Target, the luciferase domain-containing protein from Limnohabitans planktonicus: MHKLKQFLPQKIYLPHTMKLSDKGPIKPPPTMPGLLGDLVETIQKWPGVISATHWDLYRPSVADGADFYIGDNEIGHIHFDGEAHVATDAQISQSFIEQGKAQPFRYRADPTYRHWTQVKITNPTHCENTLALFRANYERLTVLARPVTC

Starting nanobody binder, numbered sequentially along its chain: QVQLQESGGGLVQAGGSLKLSCTASGLTGDNYVLGWFRQIARKKREFVASIGGVSGFTNYLDSVKGRFIISRDDAKNTLYLQMNSLKPEDTAVYYCAALVPTDDLPPFPGWDYWGQGTQVTVSS

Here is the predicted structure of the unmutated complex.
């Protein structure tokens, strides 16, 4: 179940196919340290957000932060060390990068992560930027989860 | 009790412009996604545009992108659709809609609140 190989190309899962259950056991998210605590609690309270333990890439039984989902679609995740990775689309990604509020995700060479963004959270301004980035993606994913079928 | 009411529809020549308005009552805050849909005669209702409540990010149907501009005025609780360079194929009943994020995803397909619709007719 949780024996997912950490070094397999992640292009397979993404972003519409990497369900929370595909990452490992679904467990309550950990308490996040310092500045991350209030940020994470705020996102967890948004209607429809599912939050769970984010597992370490190299040690799949070791917690490394919090995941955030709308249904089967990842909003993003925040690591204990303050790295936030957000599964943004092209429009949100470009907007936040152009404003200097986020950076391209370091693994964008993989097409799976082409429009992902990242923020290294070390101060309250970074928390504000991360909150806004998560909110934009949350609203996008909420719309995608509610198609009109006339 | 949420009510959405569209206005601004009518008859316009091809190449012309119209601005639709939607007044929302009973919606509080800015947590709702607002959008426009249309129903062309004998076709399924289709998405036209949306605007995020908190984020302000917009999305458009490809065939209207660059011609239509969605906007919202939260102080007036009003949604707008500026429709430029109108074509006969834009002839439809236009509906305002609101999506309320919920803890139980998805409770139903589609959006939560709808207006009555306003007719837009674009003549050749």
């Amino acid at each position: 179940m949780h024996k997912l190989k950490q070094f397999l190309p992640q292009k397979i899962y993404l972003p519409h196919t990497m369900k929370l259950s595909d990452k490992g056991p679904i467990k309550p998210p950990p308490t996040m340290p310092g500045l991350l605590g209030d940020l994470v609690e705020t996102i967890q309270k948004w209607p429809g957000v599912i939050s769970a333990t984010h597992w370490d890439l190299y040690r799949p039984s070791v917690a490394d932060g919090a995941d955030f989902y709308i249904g089967d679609n990842e909003i993003g995740h925040i690591h204990f060390d303050g790295e936030a990775h957000v599964a943004t689309d092209a429009q949100i990604s470009q907007s936040f990068i152009e404003q200097g509020k986020a950076q391209p995700f370091r693994y964008r060479a993989d097409p799976t992560y082409r429009h992902w963004t990242q923020v290294k959270i070390t101060n309250p301004t970074h928390c504000e930027n991360t909150l806004a980035l998560f909110r934009a993606n949350y609203e996008r994913l909420t719309v995608l989860a509610r198609p009109v079928t006339c | 009790q949420v009510q959405l009411q569209e206005s601004g529809g009518g008859l316009v020549q091809a190449g012309g412009s119209l601005k639709l308005s939607c007044t929302a009552s009973g919606l509080t805050g800015d947590n709702y996604v607002l959008g426009w849909f249309r129903q062309i005669a004998r076709k399924k209702r289709e998405f036209v545009a949306s605007i995020g409540g908190v984020s302000g990010f917009t999305n458009y149907l490809d065939s209207v992108k660059g011609r239509f501009i969605i906007s919202r005025d939260d102080a007036k609780n009003t949604l707008y659709l500026q429709m430029n360079s109108l074509k006969p194929e834009d002839t439809a009943v236009y509906y305002c809609a609101a999506l309320v994020p919920t803890d139980d995803l998805p409770p139903f397909p589609g959006w939560d609140y709808w207006g009555q619709g306003t007719q837009v007719t674009v003549s050749s």

All structures and binding outcomes here are computed predictions, with no affinity measurements behind them.

## Mutant 1

What does D104N, in the binder's CDR3, do to binding?

Result: Predicted affinity is higher, and this mutant becomes the running best. The replacement removes a negative charge, but neither Asp nor Asn touches the target consistently, so direct contacts do not explain the gain. Binder Leu105 now meets target Ile50, while binder Trp111 loses its hydrogen bond to the backbone of target Arg146.

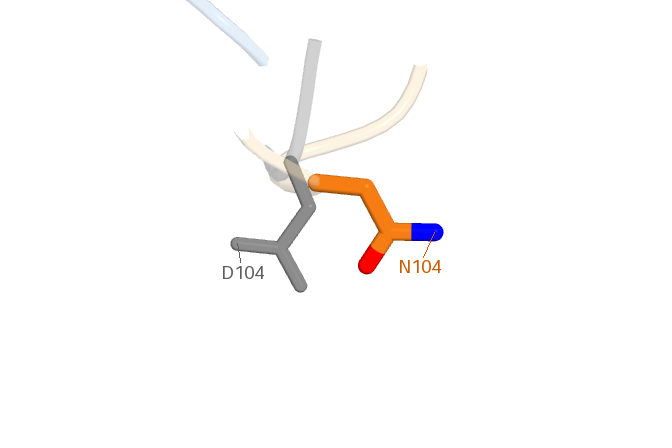
D104N, with the old side chain gray and the new orange; target residues, blue in close-ups, are too distant to appear. Each close-up shows one of several predicted models, with close polar atoms joined by dashes; the description keeps to bonds found in a majority of the models.

## Mutant 2

How does V33K/S55M/P109G, one replacement in each CDR, fare?

Result: It is predicted to bind far worse than the running best, and no reliable pose emerges. Binder Val33 originally rests against target Val143, and binder Ser55 hydrogen-bonds to target Glu139. Burying a charge, losing a hydroxyl or loosening CDR3 could each contribute.

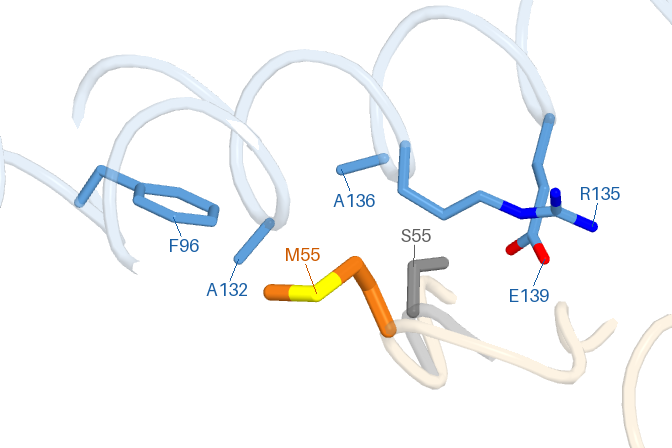
S55M overlaid on the earlier pose, with target Phe96, Arg135, Ala136 and Glu139.

## Mutant 3

What follows from S55V/D112E, in CDR2 and CDR3?

Result: Computed binding goes down sharply, leaving no dependable pose. Valine cannot reproduce the side-chain hydrogen bond from binder Ser55 to target Glu139. Glutamate keeps the charge of binder Asp112, but its extra length may disturb the salt bridge to target Arg146.

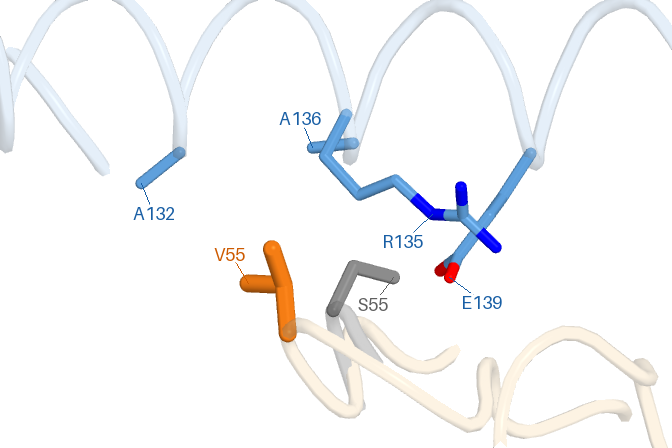
S55V beside target Arg135, Ala136 and Glu139.

## Mutant 4

How does CDR3 respond to F108D/W111F?

Result: Predicted affinity is much lower. Binder residue 108 loses its backbone hydrogen bond to target Arg146. Binder Trp111 spans target Val143 and Val148, whereas the smaller phenylalanine reaches only Val143. Reduced hydrophobic coverage is a plausible cause, though either replacement could be responsible.

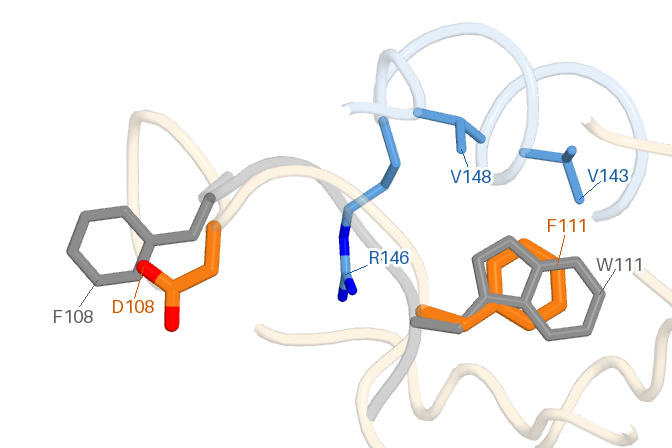
F108D/W111F with target Val143, Arg146 and Val148.

## Mutant 5

What does S55Q do alone in CDR2?

Result: The mutant is predicted to bind far more weakly and cannot be placed with confidence. Binder Ser55 fits against target Ala136 while bonding to target Glu139. Glutamine is also polar, so size is the likelier problem, consistent with the methionine and valine mutants.

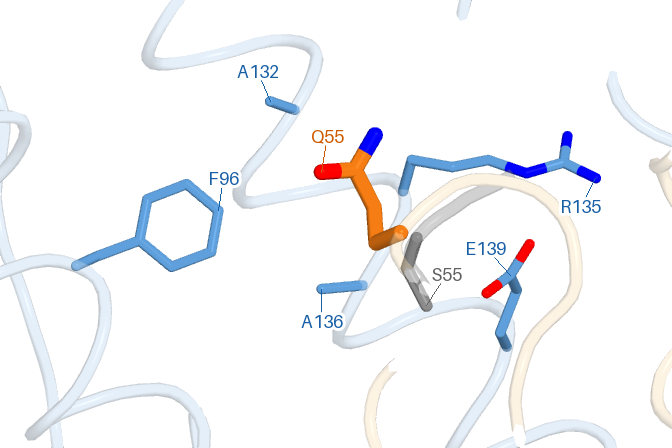
S55Q with target Phe96, Arg135, Ala136 and Glu139.

## Mutant 6

What happens with W111E in CDR3?

Result: The replacement is computed to be strongly unfavorable. Tryptophan covers target Val143 and Val148, while glutamate makes no lasting contact, and binder Phe37 also leaves target Val148. This patch appears to need a broad hydrophobic partner.

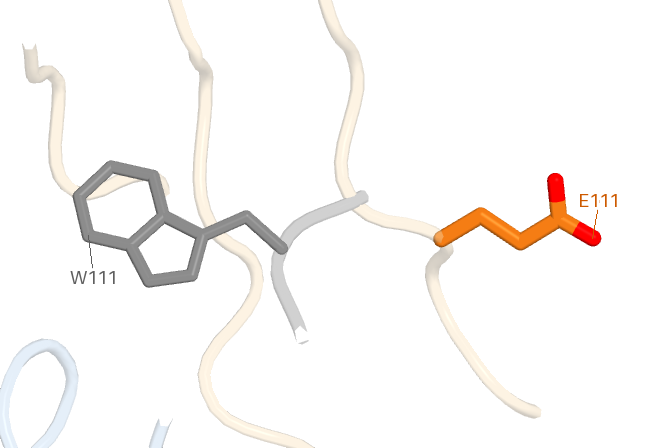
W111E, with the old binder overlaid on the new pose and no target residue within range.

## Mutant 7

What does G52A change in CDR2?

Result: Predicted affinity is about the same, and the running best stays. Glycine only grazes target Glu139, whereas alanine's methyl group rests against it. There seems to be room for a small side chain, but little reward.

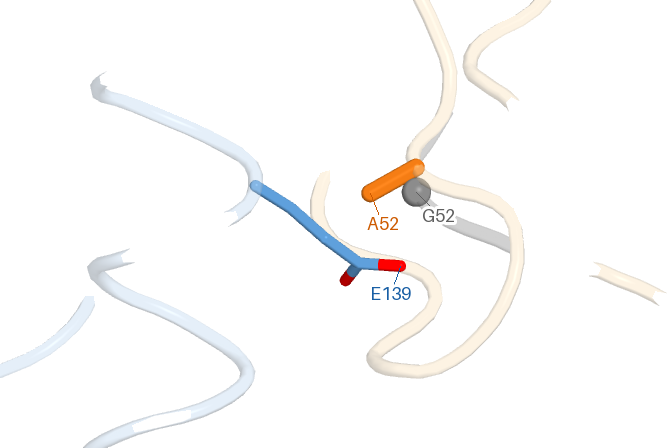
G52A beside target Glu139.

## Mutant 8

How does G52N/F108K, in CDR2 and CDR3, compare?

Result: Computed binding goes down steeply, with no trustworthy pose. Asparagine may crowd target Glu139 where alanine fits, and lysine may bring a like charge near target Arg146. Neither replacement is tested alone.

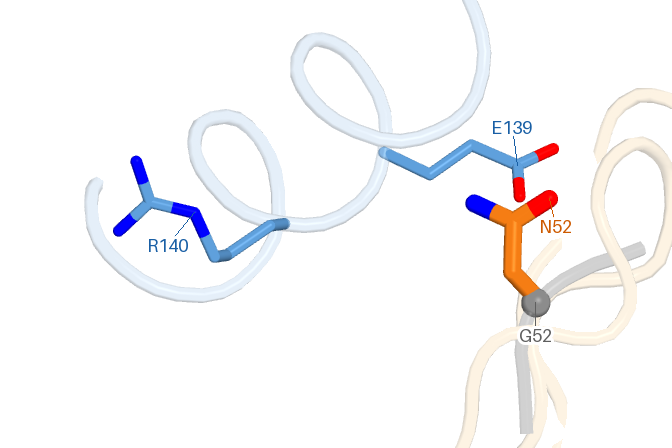
G52N overlaid on the earlier pose, with target Glu139 and Arg140.

## Mutant 9

What comes of G29S/P101I/T102S, in CDR1 and CDR3?

Result: This mutant is predicted to bind better and becomes the running best. Binder Ile101 keeps proline's contact with target Thr142 and also reaches target Tyr138, plausibly burying more nonpolar surface. Binder Ser102 lacks threonine's backbone hydrogen bond to target Gly48, and binder residue 29 makes no stable contact either way. Elsewhere, binder Asn31 and Pro106 gain contacts with target Pro47 and Arg146, respectively. The gain belongs to the replacements as a set.

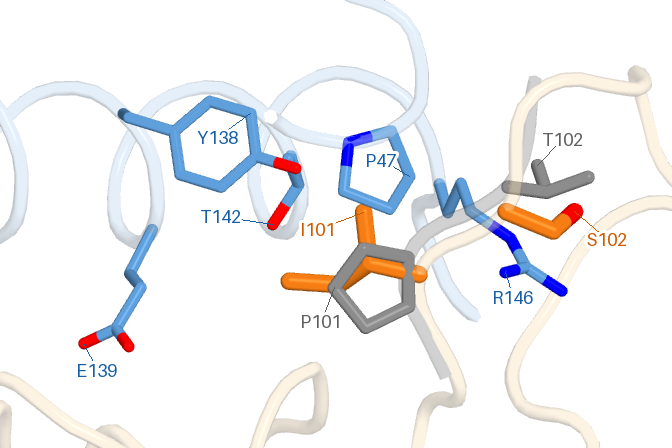
P101I/T102S with target Pro47, Tyr138 and Thr142.

## Mutant 10

What is the effect of P106T in CDR3?

Result: Predicted affinity is lower. The proline ring lies against target Arg146, but threonine finds no consistent partner. Proline may supply both a packing surface and a restraint on the loop.

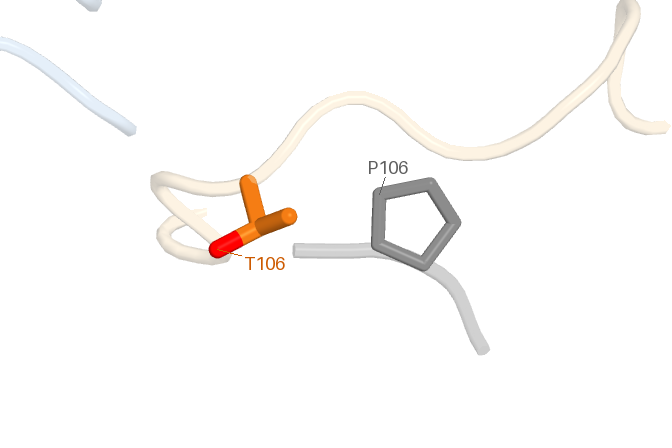
P106T, with the old binder overlaid on the new pose and no target residue near enough to draw.

## Mutant 11

How does F57I/L99K, in CDR2 and CDR3, fare?

Result: It is predicted to bind much worse, and the pose shifts. Binder residue 57 trades target Gln91, Ile92 and Ser95 for Phe96 and Ala136. Binder Leu99 touches target Val143 and Arg146, whereas lysine touches Thr142 and Val143. A positive charge probably suits this spot between valine and arginine poorly, although the isoleucine may also contribute.

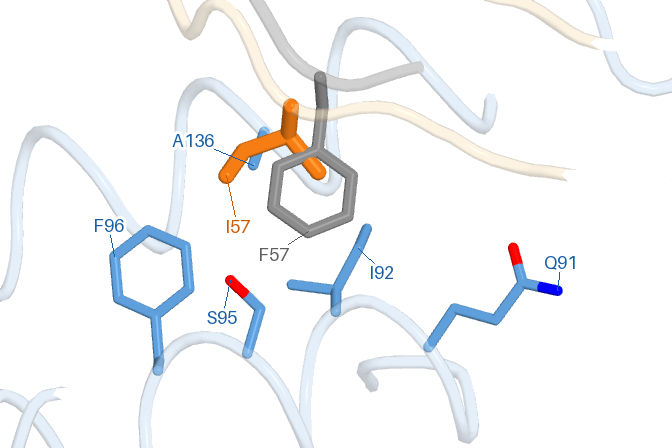
F57I among target Gln91, Ile92, Ser95, Phe96 and Ala136.

## Mutant 12

What does N31S/G53N do in CDR1 and CDR2?

Result: Computed binding goes down. Binder residue 31 still touches target Pro47 and hydrogen-bonds to target Arg135, and binder residue 53 still only skims target Glu139. Binder Ser55 loses contact with target Arg135, but the contacts offer no clear explanation.

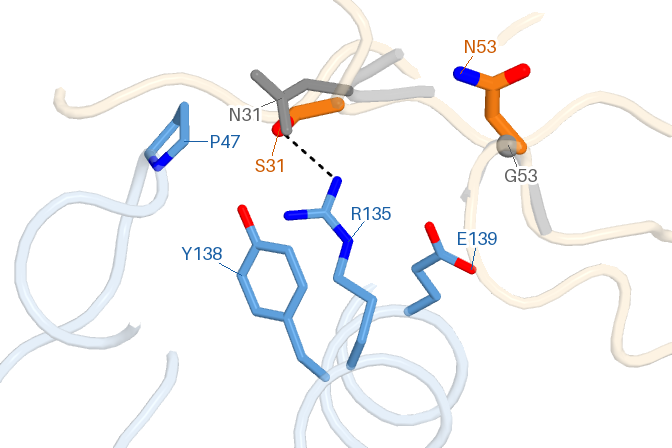
N31S/G53N with target Pro47, Arg135, Tyr138 and Glu139.

## Mutant 13

What follows from V33I in CDR1?

Result: Predicted affinity is far lower. Isoleucine retains valine's contact with target Val143 and adds one with target Glu139. The extra carbon may crowd this glutamate, which CDR2 holds through hydrogen bonds, so an added contact need not help.

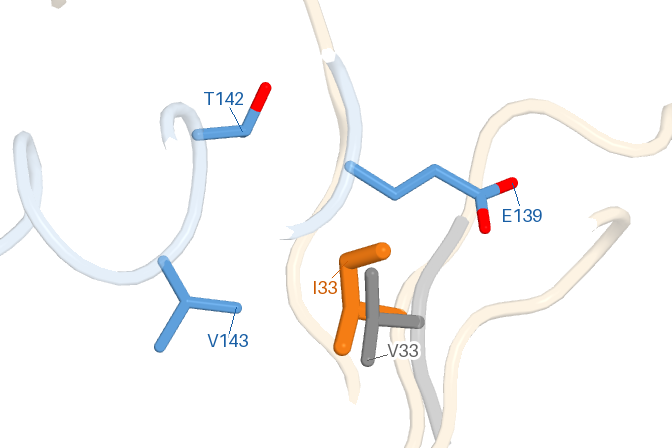
V33I with target Glu139, Thr142 and Val143.

## Mutant 14

How does CDR3 respond to P107G?

Result: Computed binding is essentially unchanged, and the replacement is not kept. Proline has no stable contact here, and glycine only brushes target Arg146. Binder Pro106 moves from target Arg146 to Gly71, while binder Leu105 gains target Gly48 and Thr142, changes that may offset each other.

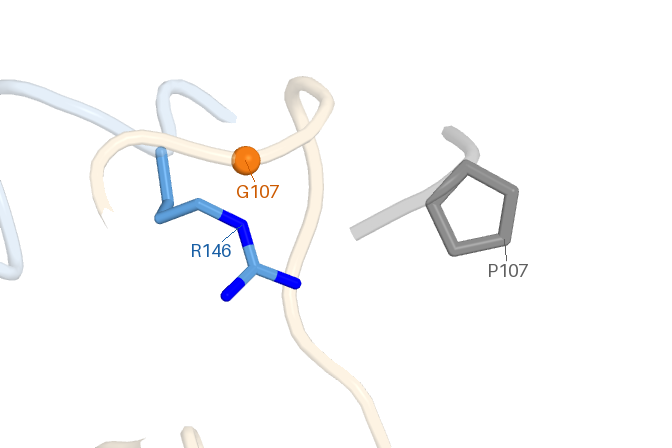
P107G near target Arg146, with the old binder overlaid on the new pose.

## Mutant 15

What happens with V54Q/T58H in CDR2?

Result: The pair is computed to be unfavorable. Both positions keep their backbone hydrogen bonds, to target Glu139 and Gln91 respectively, and binder Gln54 adds a hydrogen bond to target Arg135. These contacts do not account for the decline.

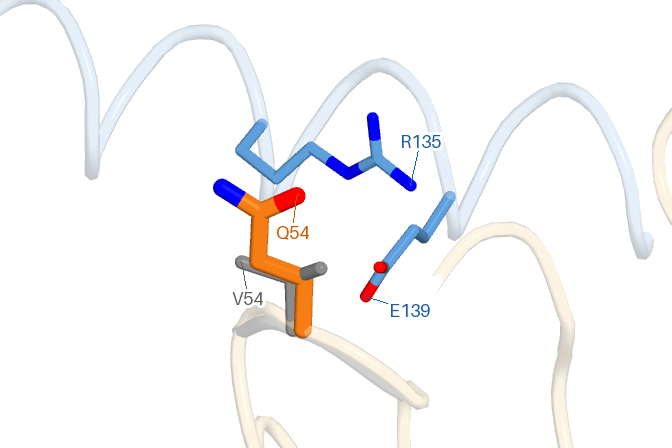
V54Q with target Arg135 and Glu139.

## Mutant 16

What does T58S/N59S change in CDR2?

Result: Predicted affinity holds roughly level, so the running best stays. Binder residue 58 loses its backbone hydrogen bond to target Gln91, which binder residue 59 touches only lightly before and after. That bond seems to contribute little.

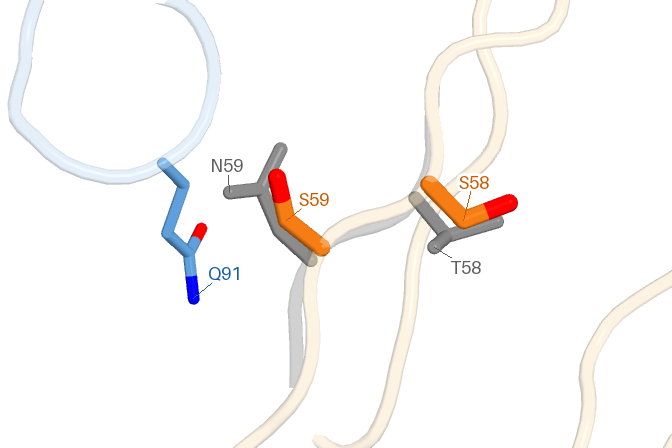
T58S/N59S beside target Gln91.

## Mutant 17

How does F57V/N59Y, also in CDR2, compare?

Result: It is predicted to bind more tightly and becomes the running best. Binder Val57 gives up most of phenylalanine's packing against target Gln91, Ile92 and Ser95. Where asparagine hardly reaches the target, binder Tyr59 lies against target Asp89, Gln91 and Arg140 and hydrogen-bonds to Asp89. A hydroxyl-tipped ring plausibly suits this polar patch, though no mutant separates the two replacements.

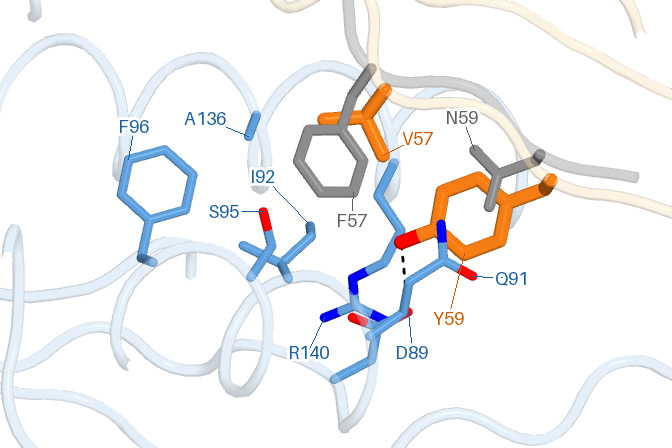
F57V/N59Y with target Asp89, Gln91, Ile92, Ser95 and Arg140.

## Mutant 18

What comes of I101F/D103Y/P106G in CDR3?

Result: Computed binding goes down. Binder Phe101 adds contacts with target Pro47 and Glu139. However, binder Tyr103 loses aspartate's hydrogen bond to the backbone of target Gly48, and binder Gly106 loses proline's contact with target Arg146, as threonine does. These losses may outweigh the extra packing.

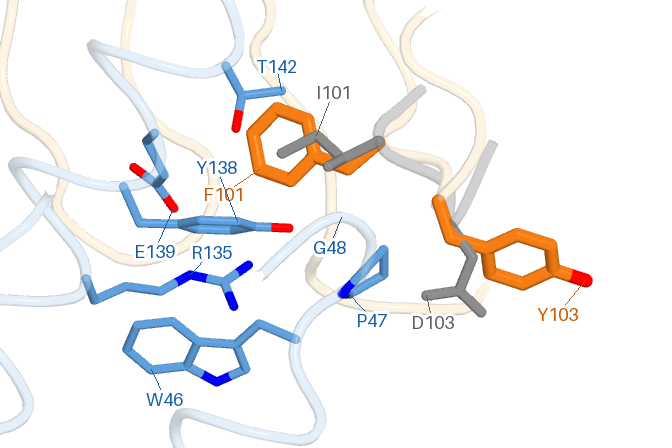
I101F/D103Y with target Pro47, Gly48, Tyr138, Glu139 and Thr142.

## What the predictions favor

The overall best is mutant 17, which carries G29S/F57V/N59Y/P101I/T102S/D104N and is predicted to bind far better than the starting nanobody.

Its sequence: QVQLQESGGGLVQAGGSLKLSCTASGLTSDNYVLGWFRQIARKKREFVASIGGVSGVTYYLDSVKGRFIISRDDAKNTLYLQMNSLKPEDTAVYYCAALVISDNLPPFPGWDYWGQGTQVTVSS

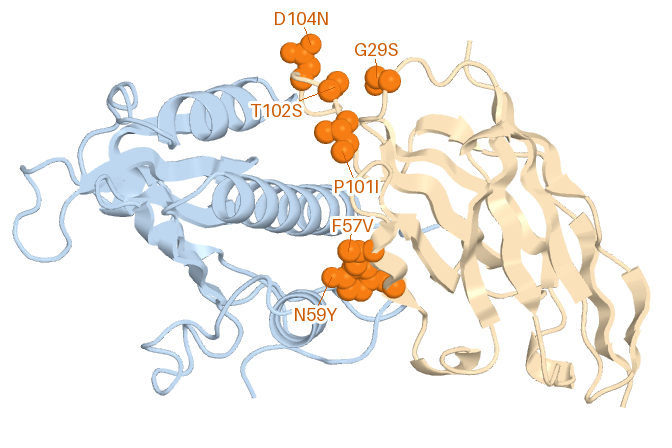
The final complex, with the target pale blue, the binder pale orange and side chains that differ from the start as orange spheres.

Around target Val143 and Val148, the predictions favor hydrophobic cover from binder Val33, Phe37, Leu99, Trp114 and especially the broad ring of Trp111. Next to this patch, target Arg146 forms a salt bridge with binder Asp112, hydrogen-bonds to the backbone of binder Gly110 and rests against binder Pro106.

At target Glu139, on a helix, they favor compact binder residues at positions 52 to 55, which offer backbone hydrogen bonds and the Ser55 hydroxyl. Larger side chains appear in favorable combinations elsewhere: binder Ile101 against target Tyr138 and Thr142, and binder Tyr59 against target Asp89, Gln91 and Arg140.

In the binder, the predictions argue against enlarging Val33 or Ser55, putting an acidic residue in place of Trp111, or giving up Pro106. Charges at positions 99 and 108 are also suspect, although that evidence comes only from combined replacements.